# An antibody Fv against Sulfobacillus PurS

The target was PurS, a phosphoribosylformylglycinamidine synthase subunit from Sulfobacillus: MQSFRAVVTVRLKDSILDPAGEATEGVLKHMGFAVQGVRIGRHIQVTLEAEDAKAARRAVERMAHDLLANPVMEDYDVEVLS

The starting Fv was: VH: QVQLQQSGAELVKPGASVKLSCKASGYGFIDSVMQWVKQRPGQGLEWIGEIITIFAIANYNQKFKGKATLTVDTSSSTAYMQLSSLTSEDSAVYYCANALYNDEYWGQGTTLTVSS VL: DVVMTQTPLSLPVSLGDQASISCRSSQSLLDEKGNNRLHWYLQKPGQSPKLLIYKASNRASGVPDRFSGSGSGTDFTLKISRVEAEDLGVYFCSQSYELPVTFGGGTKLEIK

The two are predicted to dock like this:
């Protein structure tokens, strides 16, 4: 068993509206930035024990699918760091 | 599905302050924007402002700056609006409205009566 | 602020009629992404407002297809192809193009 760090990046599917992103875009434009869009997601760091990097990835993929992301509204990517 | 439960009717005296609450049930509160709207009898709807839940940053209608203060408590999924220096002009029904993904949910409204 | 003007103020109808409500804005609501930031709400008697149409022409969840929105820029229309009793109430347009969000004065849809 080794210790691994992984990152799960969660974002809304392109077809899903992001009111917080739209409101944030408005704030940034009011501050004078030339923004053309804002989309807000989540960055989730997970530390876990696994046999190897492939096992760690499979475990984190399961965590993302079962809990960390909403499969109806969101997409996710998993990256194992070490 | 999100449901919004607003605090009960308030009867207050001029000059006082009041804090109205809007509790969201369901998930996604942190990803949402909570808006507040004023409706006086026989008059239309006035947007007071909104709060971007994840940043706790509010945007106000200039007419309500100094009158309204918007806050959120993410641990209880509750948004608050404080109204200060109350006058009879503040007597109205106040709604919270939550924008989340493709949906918008409205609370049942809170009636505020400012009377001497 | 963007001024939203609704006509008519009152719209008496018979059940089954087509109804048409107009909303005009004091400036274009068409953003750089091609979205018209104009929305329609219905407030039934004794209830809070409910979103019907967002971004000019998109029906919100659970809204019957007899409701349709059209228009662009400064002129927008909400149509109800066959009015039912549950459609009675006050209709508001709103714009989210520029803060503060502003609403039209409302159109009361009522039985003749």
């Amino acid at each position: 068993m080794q210790s691994f760090r992984a990152v799960v990046t969660v974002r809304l599917k392109d077809s899903i509206l992001d009111p917080a992103g739209e409101a944030t875009e408005g704030v940034l434009k009011h501050m004078g930035f030339a923004v053309q869009g804002v989309r807000i997601g989540r960055h989730i760091q997970v530390t876990l024990e696994a046999e190897d990097a492939k096992a760690a990835r499979r475990a984190v993929e399961r965590m993302a699918h079962d809990l960390l992301a909403n499969p109806v509204m969101e997409d996710y990517d998993v990256e194992v760091l070490s | 599905q999100v449901q919004l439960q607003q605090s009960g009717a308030e009867l207050v005296k001029p000059g006082a302050s009041v804090k109205l609450s809007c509790k969201a049930s369901g998930y996604g509160f942190i990803d949402s924007v909570m808006q507040w709207v004023k409706q006086r009898p026989g008059q239309g709807l006035e947007w007071i402002g909104e709060i971007i839940t994840i940043f706790a940053i509010a945007n106000y209608n200039q007419k309500f700056k100094g009158k309204a203060t918007l806050t959120v408590d993410t641990s209880s999924s509750t948004a608050y609006m404080q109204l200060s220096s109350l006058t009879s002009e503040d007597s109205a029904v106040y709604y919270c409205a939550n924008a989340l993904y493709n949906d918008e949910y409205w609370g049942q409204g809170t009636t505020l009566t400012v009377s001497s | 602020d963007v001024v939203m003007t609704q006509t008519p103020l009152s719209l008496p109808v018979s059940l089954g009629d087509q109804a048409s409500i107009s909303c005009r804005s004091s400036q274009s609501l068409l953003d750089e992404k091609g979205n018209n930031r104009l929305h329609w709400y219905l407030q039934k008697p004794g209830q809070s407002p409910k979103l019907l149409i967002y971004k000019a022409s998109n029906r919100a969840s659970g809204v019957p297809d007899r409701f349709s929105g059209s228009g662009s820029g400064t002129d927008f229309t909400l149509k109800i192809s066959r009015v039912e009793a549950e459609d009675l109430g006050v209709y508001f347009c709103s714009q989210s193009y520029e803060l503060p969000v502003t609403f039209g004065g409302g159109t009361k849809l009522e039985i003749k």

The site centred on a helical stretch of PurS from Pro19 to Lys29. Beside it lay a loop carrying Ile16 and Leu17, with Leu12 and Met73 nearby, while Gln36, Gly37 and Ile40 formed another edge. Binder residues carry H: for heavy or L: for light and are numbered sequentially along each chain; unprefixed residues belong to the target. All structures and effects on binding were computed, not measured.

## CDR-H3 and its neighbours around Leu17 and Pro19

Each round edited the baseline, the best design so far. Round 1 made H:p.Asn102Pro, replacing an asparagine that lay against Leu17 and hydrogen-bonded to its backbone. We would expect this variant to bind far more weakly than the baseline, and it was dropped. No reliable complex emerged, but proline probably removed the hydrogen bond and constrained the loop.

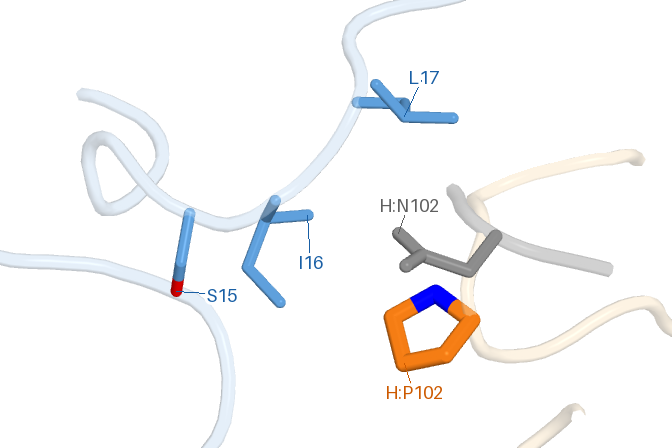
H:p.Asn102Pro beside Ser15, Ile16 and Leu17, with the old side chain gray, the new one orange and target residues blue. The close-ups each come from a single predicted structure, whose polar contacts are dashed; the description keeps to bonds found in a majority of the models.

Round 2 combined H:p.Ala99Glu, H:p.Asn102Ala and L:p.Lys33Asp, at residues that respectively touched Pro19, held Leu17 and formed a salt bridge with Glu25. Introducing them sharply lowered predicted affinity, so the baseline stood. The Fv could not be placed with confidence. A charge against Pro19, a missing hydrogen bond or repulsion from Glu25 could each have contributed.

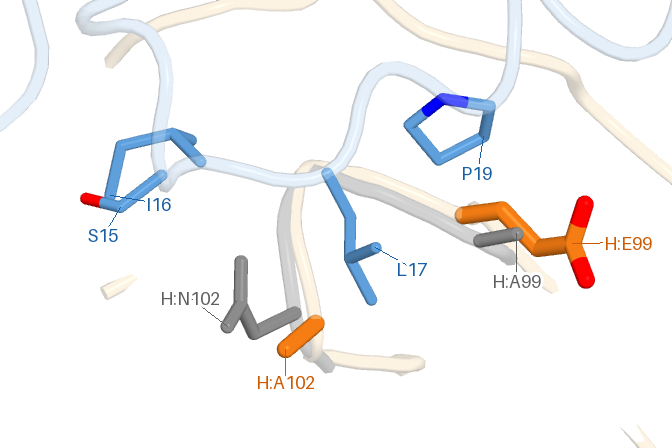
H:p.Asn102Ala and H:p.Ala99Glu with Ser15, Ile16, Leu17 and Pro19.

Round 3 made H:p.Val33Ala, H:p.Ile52Val and H:p.Tyr101Phe. The valine had covered Pro19 and Ala20, the isoleucine Ala20 and Ala23, and the tyrosine Leu12, Ile16 and Met73. Here modelled binding fell steeply, and none was kept. The geometry was uncertain; trimming three side chains together may have removed too much contact surface.

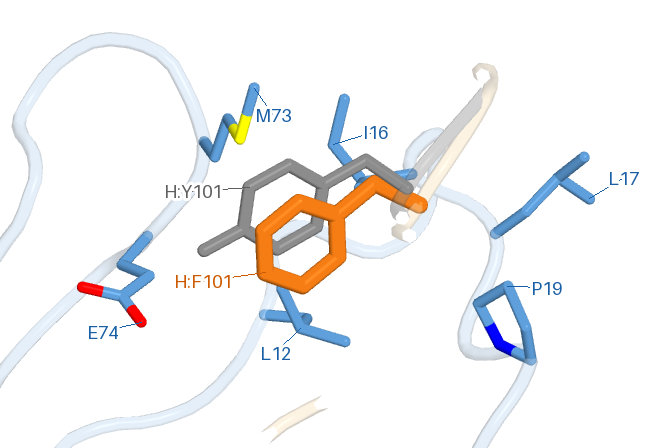
H:p.Tyr101Phe among target residues including Leu12, Ile16 and Met73.

## CDR-L1 and CDR-H2 along the helix

Round 4 brought L:p.Lys33Arg, at the lysine paired with Glu25. It made no real difference to predicted binding, and lysine stayed. Arginine preserved the salt bridge and added a hydrogen bond to the Gln36 backbone, suggesting that the shared positive charge mattered more than the extra bond.

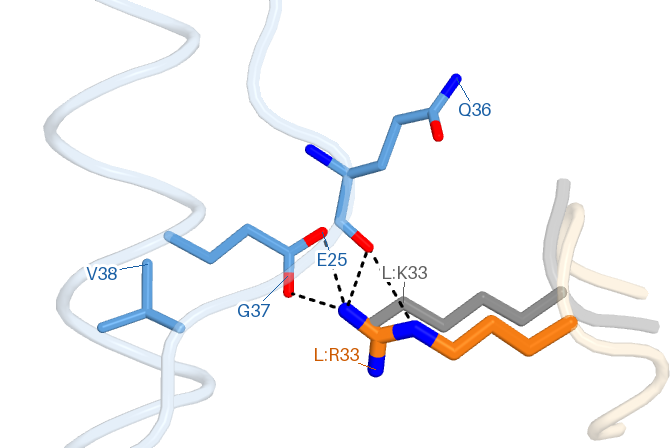
L:p.Lys33Arg with Glu25, Gln36, Gly37 and Val38.

Round 5 tried H:p.Phe55Trp, where phenylalanine had rested on Ile40. This variant was predicted to bind more tightly and became the baseline. Tryptophan exchanged that contact for a hydrogen bond to Thr24, and an unfavourable approach between H:Asp31 and Glu74 disappeared. The indole probably suited this spot because it offered a hydrogen-bond donor while remaining aromatic.

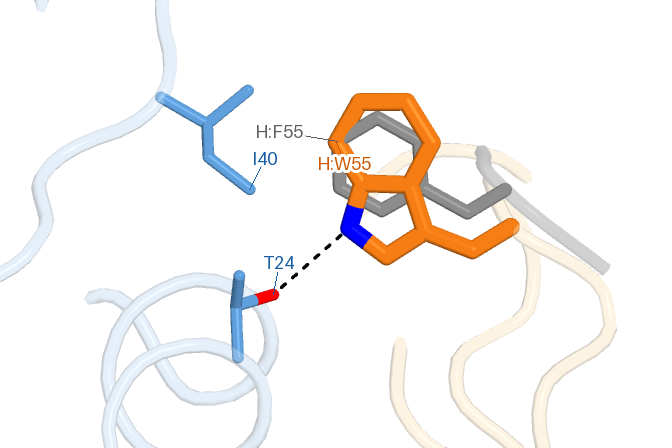
H:p.Phe55Trp with Thr24 and Ile40.

Round 6 replaced Glu25's salt-bridge partner through L:p.Lys33Tyr. In a word, the prediction was worse, and the edit was discarded. Tyrosine leaned on Gln36 and hydrogen-bonded to the backbones of Gln36 and Gly37; elsewhere, H:Ile57 met Val27 and L:Lys55 met Leu17. These gains apparently did not repay the lost charge pair.

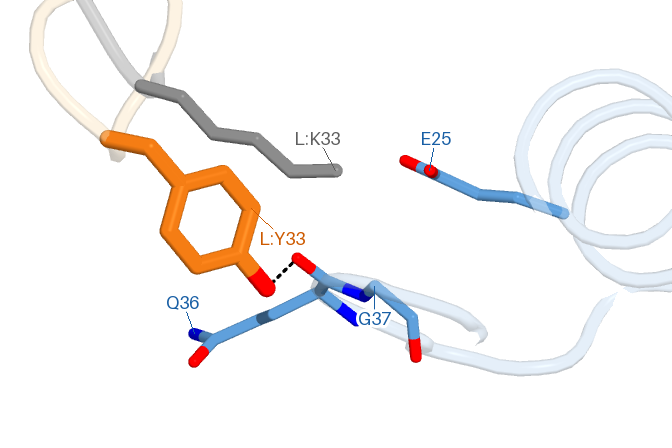
L:p.Lys33Tyr with Glu25, Gln36 and Gly37.

## The heavy chain over the loop and helix

Round 7 made H:p.Asn102Tyr, at the asparagine bonded to the Leu17 backbone. Expected binding was far weaker than the baseline's, so asparagine remained. There was no dependable pose to inspect. Taken with the proline result, this suggested a need for a compact polar residue whose geometry a long aromatic could not reproduce.

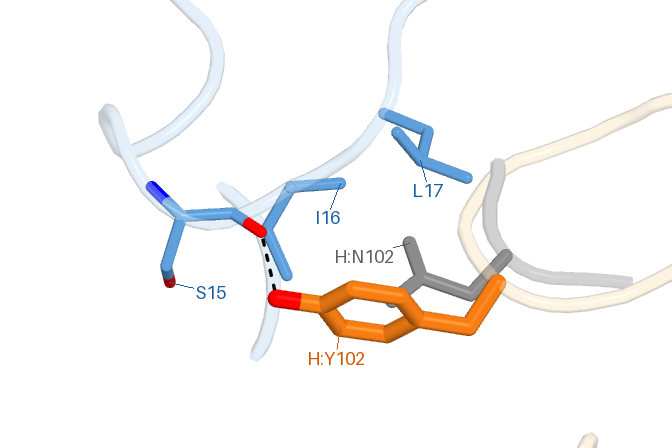
H:p.Asn102Tyr beside Ser15, Ile16 and Leu17.

Round 8 paired H:p.Ala99Gly, at the Pro19 contact, with H:p.Tyr101Ser, at the patch formed by Leu12, Ile16 and Met73. Introducing both greatly reduced computed affinity, and neither was retained. No convincing arrangement was found. Both edits stripped away nonpolar surface, and glycine may also have loosened the loop, but their effects could not be separated.

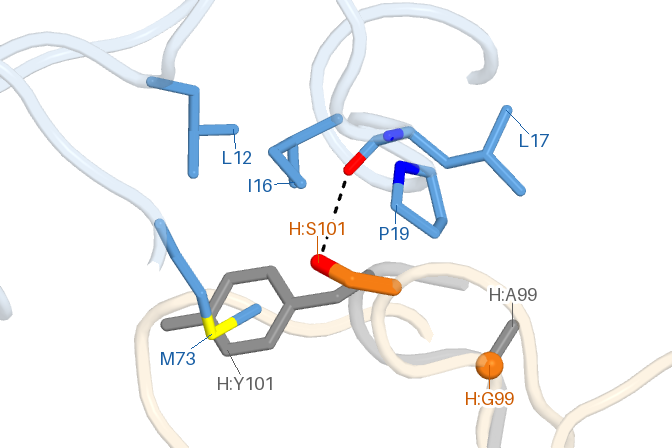
H:p.Tyr101Ser and H:p.Ala99Gly with Leu12, Ile16, Leu17, Pro19 and Met73.

Round 9 changed the tyrosine on that patch alone, with H:p.Tyr101Leu. Here predicted binding declined, leaving the baseline unchanged. Leucine still reached Leu12, Ile16 and Met73, while H:Asn102 gained contact with Ile16 and L:Lys55 with Leu17. The contacts therefore did not explain the loss, though a flat ring may have fitted better than a branched chain.

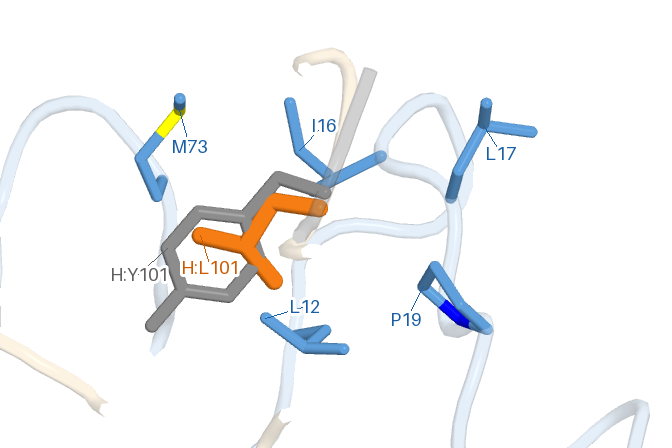
H:p.Tyr101Leu with Leu12, Ile16, Leu17, Pro19 and Met73.

Round 10 involved H:p.Val33Thr, H:p.Glu50Tyr and H:p.Asn59Phe. The valine had sat against Pro19 and Ala20, whereas the glutamate only grazed Ala23, and the asparagine Ala23 and Val27. The set badly hurt modelled binding and was abandoned. Without a trustworthy complex, I could only suspect a hydroxyl in a nonpolar contact, or crowding by the new rings.

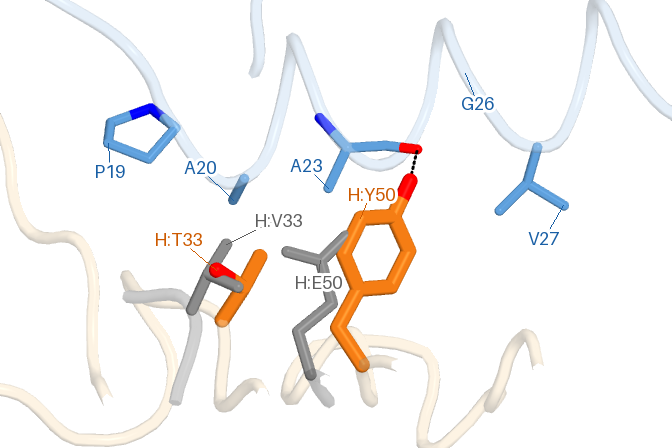
H:p.Val33Thr and H:p.Glu50Tyr with Pro19, Ala20, Ala23, Gly26 and Val27.

Round 11 combined H:p.Glu50Ser, at the fringe of Ala23, H:p.Ile52Val, over Ala20 and Ala23, and H:p.Tyr101Asp, over Leu12, Ile16 and Met73. This variant was predicted to bind much less tightly and went no further. Its placement was unresolved. A carboxylate facing a hydrophobic patch was a plausible cause, although the shortened CDR-H2 side chains could also have mattered.

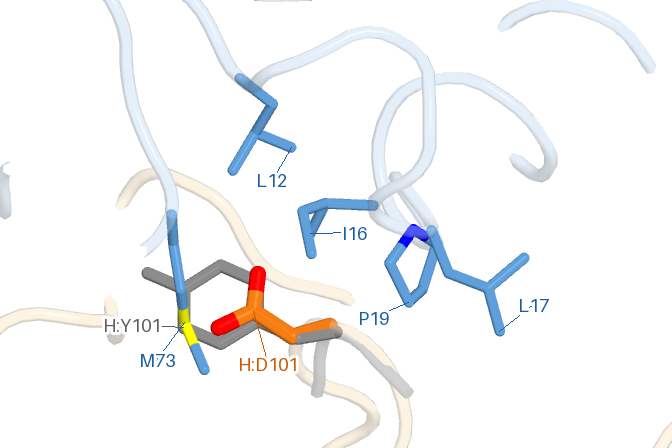
H:p.Tyr101Asp with Leu12, Ile16, Leu17, Pro19 and Met73.

## The edges at Asn70 and Glu25

Round 12 made H:p.Tyr27Trp. The tyrosine had hydrogen-bonded to Asn70 in the starting model but only brushed it in the current baseline. The predicted effect was, in a word, neutral, and tyrosine stayed. Tryptophan settled against Asn70, but H:Asp31 again approached the like-charged Glu74, perhaps offsetting any benefit.

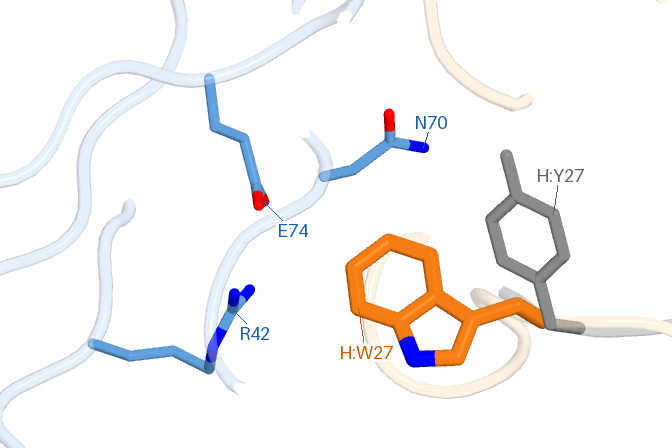
H:p.Tyr27Trp with Arg42, Asn70 and Glu74.

Round 13 returned to the lysine opposite Glu25 with L:p.Lys33Phe. We would expect weaker binding from this variant, which was set aside. Phenylalanine lay on Gly37, and the Glu25 salt bridge vanished, as did those from L:Glu32 to Lys29 and from L:Arg37 and L:Lys55 to Glu22. Meanwhile H:Ile57 reached Val27, L:Lys55 reached Leu17, and H:Asn59 hydrogen-bonded to the Ala23 backbone. As with tyrosine, new contacts seemed a poor exchange for charge pairing here.

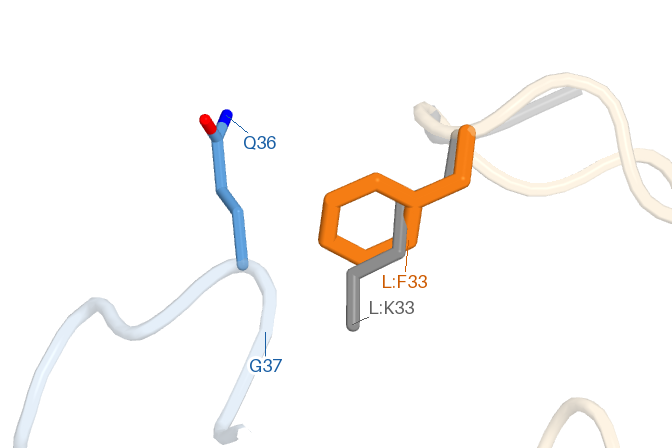
L:p.Lys33Phe near Gln36 and Gly37, with the old binder laid onto the new pose.

## The surface from Leu17 to Val27

Round 14 paired H:p.Ile57Phe, where isoleucine had scarcely reached Val27, with H:p.Ala99Leu, where alanine touched Pro19. Introducing them raised predicted affinity, and both entered the baseline. Phenylalanine now rested against Val27, and leucine kept the Pro19 contact. Larger nonpolar side chains probably filled spare room along the helix, although either edit might have supplied most of the gain.

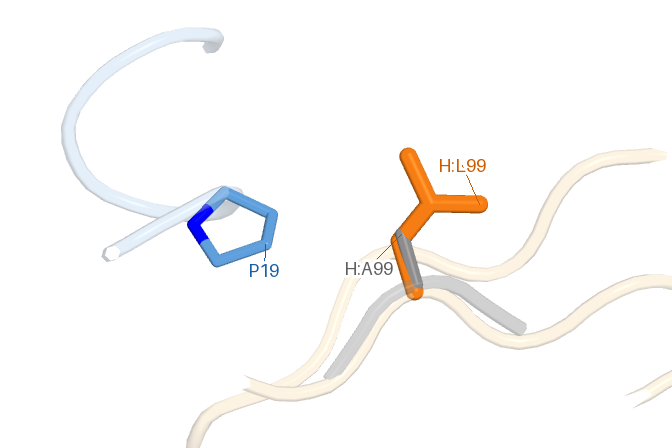
H:p.Ala99Leu with Pro19.

Round 15 combined H:p.Val33Leu, H:p.Thr53Val and L:p.Lys55Leu. The valine had contacted Pro19 and Ala20, the threonine had no consistent target partner, and the lysine had paired with Glu22. Here computed binding improved, and all three were kept. H:Leu33 spanned Pro19 and Ala23, H:Val53 still made no steady contact, and L:Leu55 lay against Leu17, while L:Arg37 paired with Glu22. Better hydrophobic coverage may have outweighed the lost salt bridge, but no single edit could be credited.

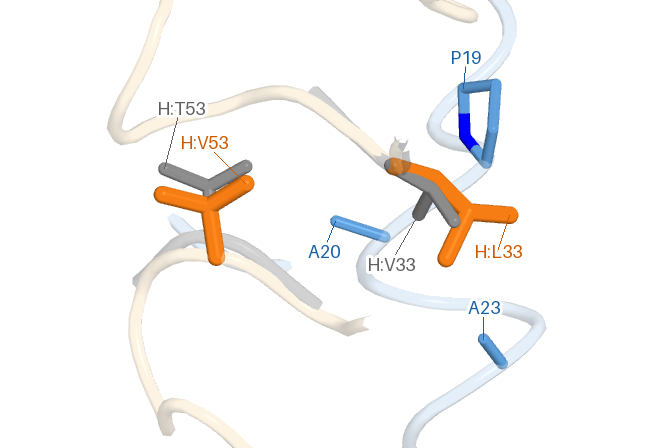
H:p.Val33Leu and H:p.Thr53Val with Pro19, Ala20 and Ala23.

## The whole interface

The best design came from round 15 and carried H:p.Val33Leu, H:p.Thr53Val, H:p.Phe55Trp, H:p.Ile57Phe, H:p.Ala99Leu and L:p.Lys55Leu. Its predicted binding was far better than the starting Fv's, though confidence in the modelled interface was only moderate.

Its sequence was: VH: QVQLQQSGAELVKPGASVKLSCKASGYGFIDSLMQWVKQRPGQGLEWIGEIIVIWAFANYNQKFKGKATLTVDTSSSTAYMQLSSLTSEDSAVYYCANLLYNDEYWGQGTTLTVSS VL: DVVMTQTPLSLPVSLGDQASISCRSSQSLLDEKGNNRLHWYLQKPGQSPKLLIYLASNRASGVPDRFSGSGSGTDFTLKISRVEAEDLGVYFCSQSYELPVTFGGGTKLEIK

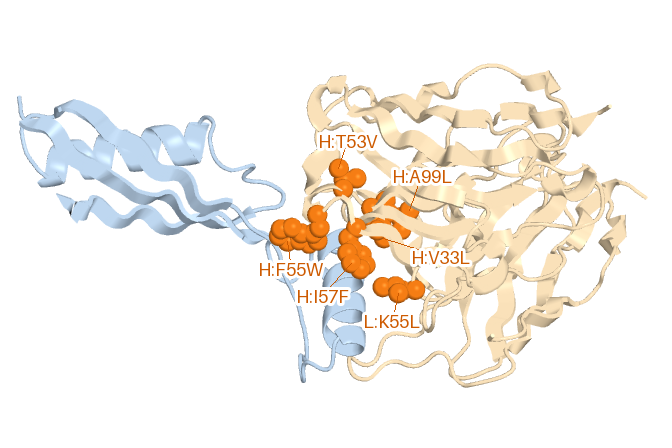
The final complex, with PurS pale blue, the Fv pale orange and side chains that differ from the start as orange spheres.

The predictions favoured a CDR-H3 that kept the compact, polar H:Asn102 at the Leu17 backbone and the aromatic H:Tyr101 over Leu12, Ile16 and Met73. Along the helix they favoured substantial nonpolar side chains: H:Leu33 and H:Leu99 on Pro19, H:Ile52 on Ala20 and Ala23, and H:Phe57 on Val27, with L:Tyr54 and L:Leu55 covering neighbouring Leu17. The new leucines and phenylalanine were supported only in combination. H:Trp55, an aromatic able to hydrogen-bond to Thr24, was supported on its own.

At the charged edge, the preferred model paired L:Arg37 with Glu22 and L:Glu32 with Lys29. Lysine or arginine at L:33 fared better than aromatics, although the Glu25 bridge was not among the final design's contacts. The predictions argued against proline or tyrosine at H:102, leucine at H:101, and combinations that shrank the hydrophobic contacts or put polar or acidic groups into them.